Designing a nanobody against a uracil-DNA glycosylase-like protein

How does a binder grip a surface rich in proline, alanine and glycine? Such residues offer only modest nonpolar patches and backbone polar groups, and the acidic side chains scattered among them are costly to strip of water. This is the problem posed by a site made of helices and loops on our target, a uracil-DNA glycosylase-like domain-containing protein from Sphingomonadaceae. All structures and outcomes here are computed predictions, with no experiment behind them.

The target sequence is: MDDPANPDLLADITGALDWWRDAGVDYHFLDEPREWLTPPEAPVDERGLPERRPARAPAAPAEPEVARIGADALPRDLDAFAPWWLAEPLLDDGNTAGRIAPTGPRGAKLMVLVEEPEAEDSDALLSGPQGRLLDAMLAAFGIQREAIYLASALPRHTPAPDWSALIERGIGQVVAHHIALAAPERLLVFGGNILPLIGHELPQRPAVLRQFNQEERTIPMLASWGLTALMRQPRAKPVLWRAWLEWTAA

The starting nanobody (VHH) is: QVQLQESGGGLVQAGGSLRLSCAVSGSLSSNYYLGWYRQAPGKQREFVASIDSNGRTYYRDSVKGRFTISRDNAKNTVYLQMNSLKPEDTAVYYCNAIDIIRGRYIRAENYWGQGTQVTVSS

The two are predicted to dock like this:
């Protein structure tokens, strides 16, 4: 008498595949990957630095007035991270209104990192349309939302952020430290703008496999387009699904 | 439940000193920040200084060395000692409390005072 291997898993997969099938049925134009979003790679040869006074002591550029978060200000453990995140005056110029804390256990099998909270979020990350998409994906993955570590790169909803300025302020060091404190087995990133914060180039495709390296630890990472982009471009969803299956093949 | 009342603002000559006080009533959790923000006309409210529940202090760079934040636990009062005042310090100064609440989700509750005017003349 053969049991179905995972009847609960089959029901979860069927529900999630119904959701994905609307996007995947029409997905023919990507039979061969094409380079369609190549950011201009800066040539290695040189930078257009002004020559006014290069031989004088490098005049420190006029110091930016931007506050930076030093390594000694970062929380030392995960239990301290959320209170720090919610109230740190040097983070985001002290703008604490609307900050949303991360949730989930240390050492989770999956950490999910998004660029920012949704506009609707008040107590928990991803309580709106992006959250509903994430829940459908997690169901397809066979993962409960409560089992993931869920975090954002920015503490509050910030439409059209200046990512270059955020890198200069040190938000990348905060994100990398947060990932290390959370210590996940795998990292799933939604939003390509997160990759430069943590030392990777912008992705060329809707889903790419990378490694996150912090100190002596390597964490497998799958980087995807943001959840909003996935909702607007359903043809990216099958690409992400195939990448997930390959990434987690057992 | 937390209420904040500022006092001590006023008019002062450049180079002078002023001490702001903020009376705190109600109960804060074991994890909080008390501090000062300021807002000049037509500008965004900006952080000035804060002191956390462990006594650690934080300052905006432009006020470091001139301003000192302190707390008197017996009086439930937070002070901002402002020395070497400059005309650009002219603003309404707001007391702020951020209380970290642990519940189903961890969150921050923000409380604000009414503000006190500080005017620094040339």
């Amino acid at each position: 008498m053969d049991d179905p291997a995972n009847p609960d898993l089959l029901a979860d997969i069927t529900g999630a595949l119904d959701w994905w099938r609307d996007a995947g049925v029409d997905y023919h134009f990507l039979d061969e990957p094409r380079e369609w979003l190549t950011p201009p790679e800066a040539p290695v040869d040189e930078r257009g630095l002004p020559e006014r006074r290069p031989a004088r002591a490098p005049a420190a550029p006029a110091e930016p007035e931007v506050a930076r978060i030093g390594a000694d200000a970062l929380p030392r453990d995960l239990d301290a991270f959320a209170p720090w995140w919610l109230a740190e005056p040097l983070l985001d110029d002290g703008n604490t209104a609307g900050r949303i804390a991360p949730t989930g256990p240390r050492g989770a099998k999956l950490m999910v990192l998004v660029e920012e909270p949704e506009a609707e979020d008040s107590d928990a990350l991803l309580s709106g349309p992006q959250g509903r998409l994430l829940d459908a994906m997690l169901a397809a993955f066979g993962i409960q939302r409560e089992a993931i570590y869920l975090a954002s790169a920015l503490p509050r909803h910030t439409p059209a952020p200046d990512w270059s300025a955020l890198i200069e302020r040190g938000i990348g060091q905060v994100v990398a430290h947060h990932i290390a404190l959370a210590a996940p087995e795998r990292l799933l990133v939604f939003g390509g703008n997160i990759l430069p914060l943590i030392g990777h180039e912008l992705p060329q495709r809707p889903a790419v496999l990378r490694q996150f390296n912090q100190e002596e630890r390597t964490i497998p990472m799958l980087a995807s387009w943001g959840l909003t982009a996935l909702m607007r471009q359903p043809r990216a969803k099958p690409v992400l699904w195939r990448a997930w299956l390959e990434w987690t093949a057992a | 439940q937390v209420q904040l009342q500022e006092s001590g603002g006023g008019l002062v000559q450049a180079g002078g000193s002023l001490r702001l006080s903020c009376a705190v009533s109600g109960s804060l959790s074991s994890n909080y920040y008390l501090g000062w923000y300021r807002q000049a006309p037509g500008k965004q409210r900006e952080f000035v200084a804060s002191i956390d529940s462990n006594g650690r202090t934080y300052y905006r760079d432009s006020v470091k060395g001139r301003f000192t934040i302190s707390r008197d636990n017996a009086k439930n009062t937070v002070y901002l000692q402002m020395n070497s005042l400059k005309p650009e310090d002219t603003a309404v100064y707001y007391c702020n409390a951020i209380d970290i609440i642990r519940g189903r989700y961890i969150r921050a509750e923000n409380y604000w005072g009414q503000g006190t005017q500080v005017t620094v003349s040339s």

Numbering is sequential along each chain and follows no antibody scheme. In the starting model, the binder's Y33, F47 and Y58 gather around target P89, and its framework Y37 hydrogen-bonds to the backbone of target G94. CDR3 covers helical target residues from A82 to A87 and extends to nearby loops. Each round mutates the parent sequence, meaning the best design so far.

Round 1 combines Y33E in CDR1 with Y58R in CDR2. Relative to the parent sequence, the pair makes the predicted interaction with the target stronger. The binder's Y58 rested on target P89; arginine keeps that contact and adds a salt bridge to target E88. Meanwhile, the new glutamate only grazes target A87 and P89, where tyrosine had packed, and the binder's Y105 leaves target T103. The charge pair plausibly outweighs these losses, although neither mutation is tested alone. Both are carried forward.

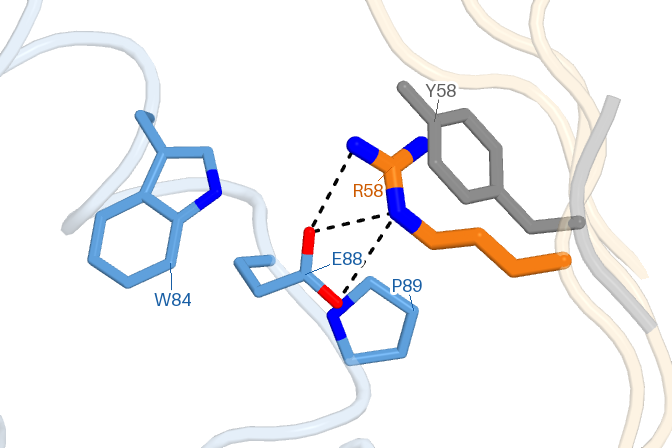
Y58R is shown near target W84, E88 and P89, with the old side chain gray, the new one orange and target residues blue. Each close-up shows one of several predicted models, with close polar atoms joined by dashes; the text counts only contacts that most of the models share.

Round 2 makes N110L in CDR3. Predicted engagement of the target wanes sharply. The asparagine was hydrogen-bonded to target T96, a bond that a leucine side chain cannot make. That loss may matter in this background, but the variant has no reliable pose from which to establish a cause. The parent sequence stays.

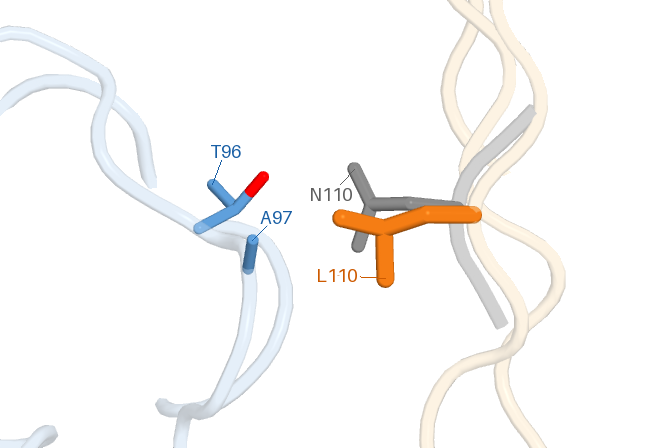
N110L is shown beside target T96 and A97, with the variant laid onto the earlier pose.

Round 3 tries Y105V in CDR3. Put simply, this binder is expected to stick about as tightly as before. Tyrosine lay against target D123 and A124, while the shorter valine reaches only D123. The ring's extra reach seems to add little, and the mutation is not kept.

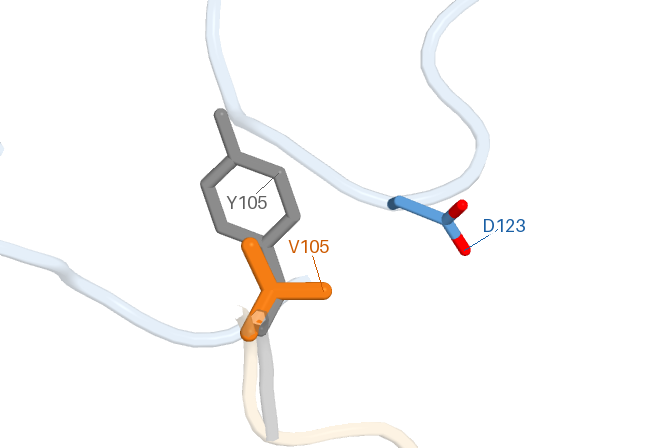
Y105V is shown beside target D123, with the old binder laid onto the new pose.

Round 4 introduces R58F in CDR2. The model says this greatly weakens the interface. Arginine packed against target E88 and P89 and paired with the glutamate's charge, which phenylalanine cannot do. Losing the salt bridge is a likely explanation, though the variant cannot be placed with confidence. Arginine is retained.

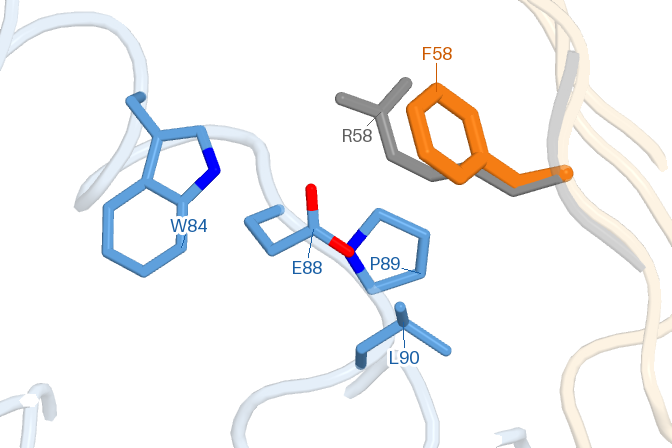
R58F is overlaid on the earlier pose, near target W84, E88, P89 and L90.

Round 5 makes N31I in CDR1. With it in place, predicted binding is stronger than for the parent sequence. Asparagine only brushed target P83, and isoleucine has no lasting target contact. The gain appears next door, where the binder's Y32 now settles against target P83 and A87 and hydrogen-bonds to the backbone of target W84. We can infer an indirect effect, perhaps on the shape of the loop. N31I joins the parent sequence.

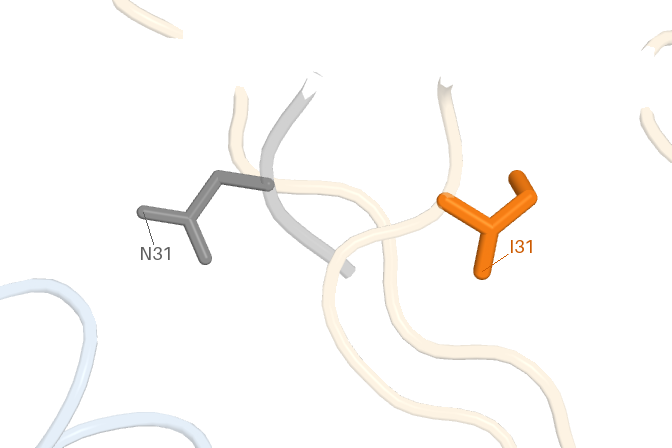
N31I is shown with the old binder laid onto the new pose and no target residue near enough to draw.

Round 6 combines E33R, R58F and R107Y, one in each CDR. Relative to the parent sequence, they make the modelled interaction far weaker. The binder's R33 packs against target A87 and P89 more than glutamate did, while position 107 still only skims target L86 and D123. The binder's F58 keeps contact with target P89 and L90 but loses E88 and the salt bridge. Elsewhere, its Y32 loses the hydrogen bond to target W84, and its I106 leaves target P83 and L86. Round 4 suggests that R58F could account for much of the decline. None of these mutations is kept.

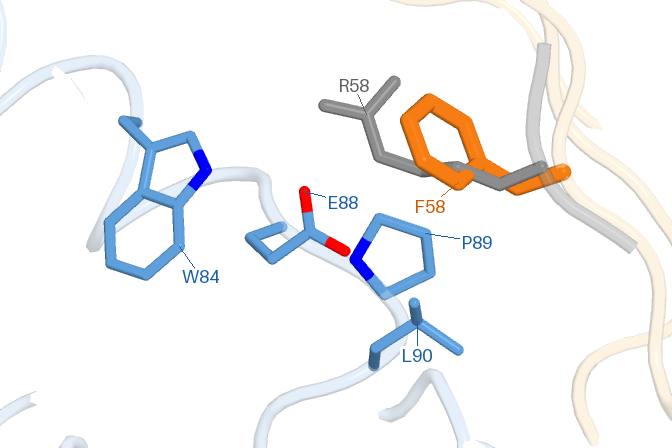
R58F is shown with target W84, E88, P89 and L90.

Round 7 tests I98P in CDR3. Computed engagement of the target falls steeply. Isoleucine spanned target A87 and T96, whereas proline touches only A87. The binder's Y32 also loses its hold on target W84 and A87, and its I106 leaves target L86. Proline restricts the backbone and lacks an amide hydrogen, so it may distort the loop as well as cover less surface. Isoleucine stays.

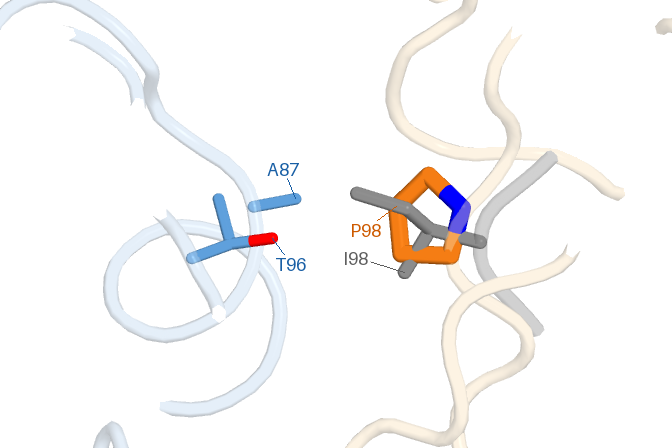
I98P is shown with target A87 and T96.

Round 8 brings together L34V in CDR1, D52T in CDR2 and N110L in CDR3. Put simply, they are predicted to make this binder stick more tightly. Binder positions 34 and 52 have no steady contact with the target before or after. At 110, the hydrogen bond to target T96 gives way to packing on T96 and A97, whose methyl groups suit leucine. The gain comes even though the binder's Y32 loses its bond to target W84 and its I106 leaves target L86.

Recall that N110L alone was strongly disfavored in round 2. It now sits alongside N31I, L34V and D52T, which may help the loops accommodate it, although the contacts do not explain the reversal. The same mutation can fare very differently in different backgrounds. All three new mutations enter the parent sequence.

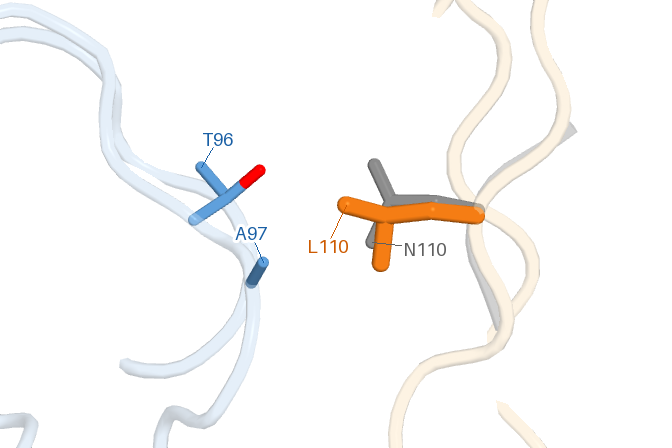
N110L is shown with target T96 and A97.

Round 9 makes L110I. The model says the interface is left about as strong as it was. Both isomers lie against target T96 and A97, suggesting that this contact is insensitive to where the side chain branches. Leucine is retained.

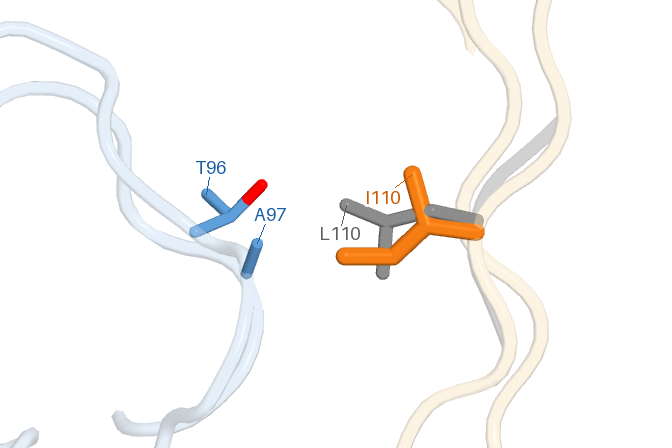
L110I is shown with target T96 and A97.

Round 10 pairs I98V with I100S in CDR3. With these in place, predicted binding is much weaker than for the parent sequence. The binder's I98 covered target A87 and T96, and its I100 covered target P83 and L86. Both replacements are smaller and serine is polar, so lost hydrophobic packing is a reasonable inference. No dependable pose emerges, however, and the two effects cannot be separated. Both isoleucines stay.

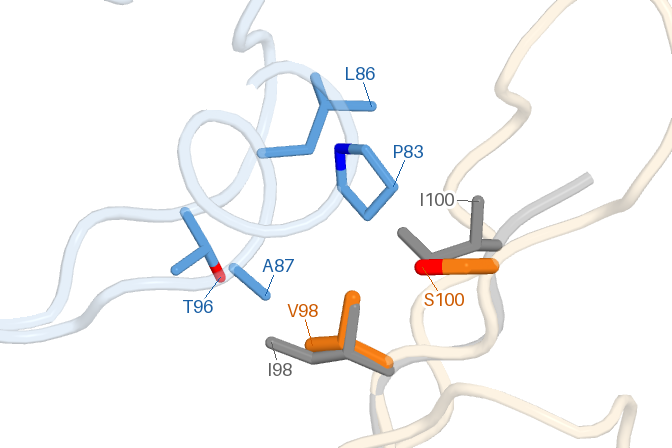
I98V and I100S are overlaid on the earlier pose, near target P83, L86, A87 and T96.

Round 11 combines E33S in CDR1 with R102Y and L110Q in CDR3. Relative to the parent sequence, the predicted interaction is neither clearly stronger nor weaker. Binder positions 33 and 102 remain marginal, with serine grazing target A87 and tyrosine grazing target P83. Glutamine replaces leucine's packing with hydrogen bonds to the side chain and backbone of target T96, and the binder's F47 gains contact with target G94. Polar bonding may therefore substitute for nonpolar contact at this threonine. The parent sequence is unchanged.

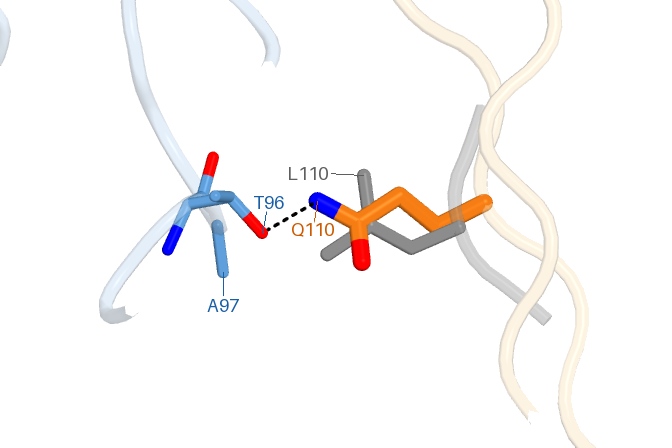
L110Q is shown with target T96 and A97.

Round 12 makes Y32M in CDR1 with I98L and L110F in CDR3. Modelled engagement of the target drops markedly. The outgoing residues together covered target P83, A87, T96 and A97, and the variant finds no trustworthy pose. All the replacements are hydrophobic, which suggests that shape matters too, but no single mutation can be blamed. The set is discarded.

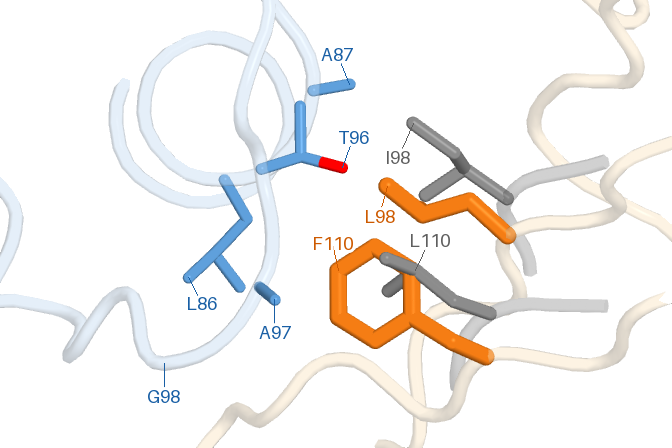
L110F and I98L are shown with target L86, A87, T96, A97 and G98.

Round 13 tries Y105F in CDR3. Put simply, the binder is predicted to stick much as before. In the current parent sequence, tyrosine rests on target T103, D123 and A124, and phenylalanine does the same. The hydroxyl appears dispensable, but removing it brings no gain, so tyrosine stays.

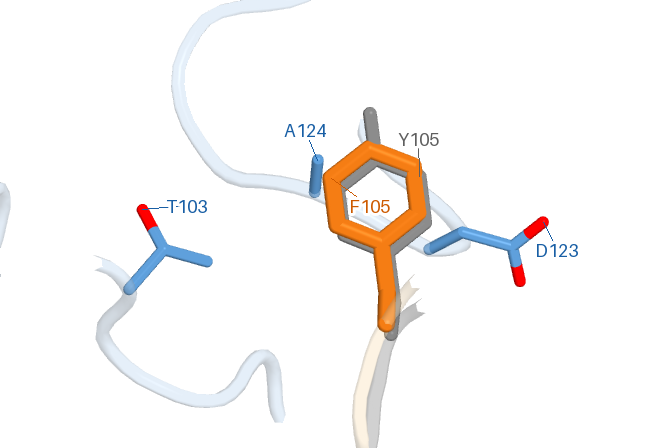
Y105F is shown with target T103, D123 and A124.

Round 14 pairs Y32N with E33Q in CDR1. The model says the strength of the interface is roughly preserved. Asparagine gives up tyrosine's packing on target P83 and A87, while glutamine settles against A87 and hydrogen-bonds to its backbone. The binder's F47 also picks up target G94. Gains and losses plausibly cancel, and the pair is not adopted.

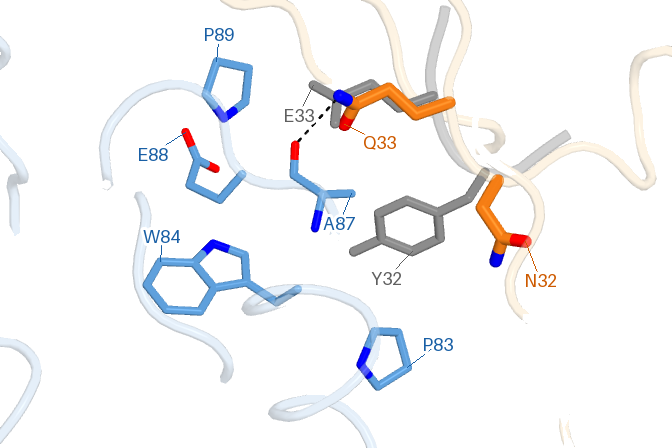
E33Q and Y32N are shown with target P83, W84, A87, E88 and P89.

The best design overall comes from round 8 and carries N31I, Y33E, L34V, D52T, Y58R and N110L. Its interface is confidently modelled and predicted to be far better than the starting one.

The final sequence is: QVQLQESGGGLVQAGGSLRLSCAVSGSLSSIYEVGWYRQAPGKQREFVASITSNGRTRYRDSVKGRFTISRDNAKNTVYLQMNSLKPEDTAVYYCNAIDIIRGRYIRAELYWGQGTQVTVSS

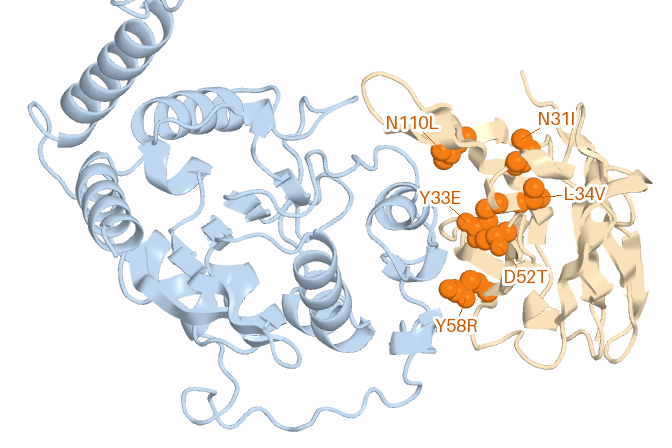
The whole final complex is shown with the target pale blue, the binder pale orange and side chains that differ from the start as orange spheres.

What does this target want from a binder? The predictions favor arginine at binder position 58, pairing with target E88 while lying along P89 and L90, and isoleucines at 98 and 100, covering target P83, L86, A87 and T96. Framework contacts surround these, though no round tests them: the binder's Y37 meets target G94, its F47 meets P89, and its residues 60 to 62 meet E65 and A67.

At binder position 110, the predictions accept leucine, isoleucine or a hydrogen-bonding glutamine against target T96, in designs that also carry I31, V34 and T52. Those three are worth keeping despite their lack of steady target contact. Position 105 is tolerant, and positions 32 and 33 appear able to trade contact with target A87. The changes to avoid are phenylalanine at 58, proline at 98, shrinking 98 and 100 together, the combination of Y32M, I98L and L110F, and leucine at 110 without its accompanying mutations.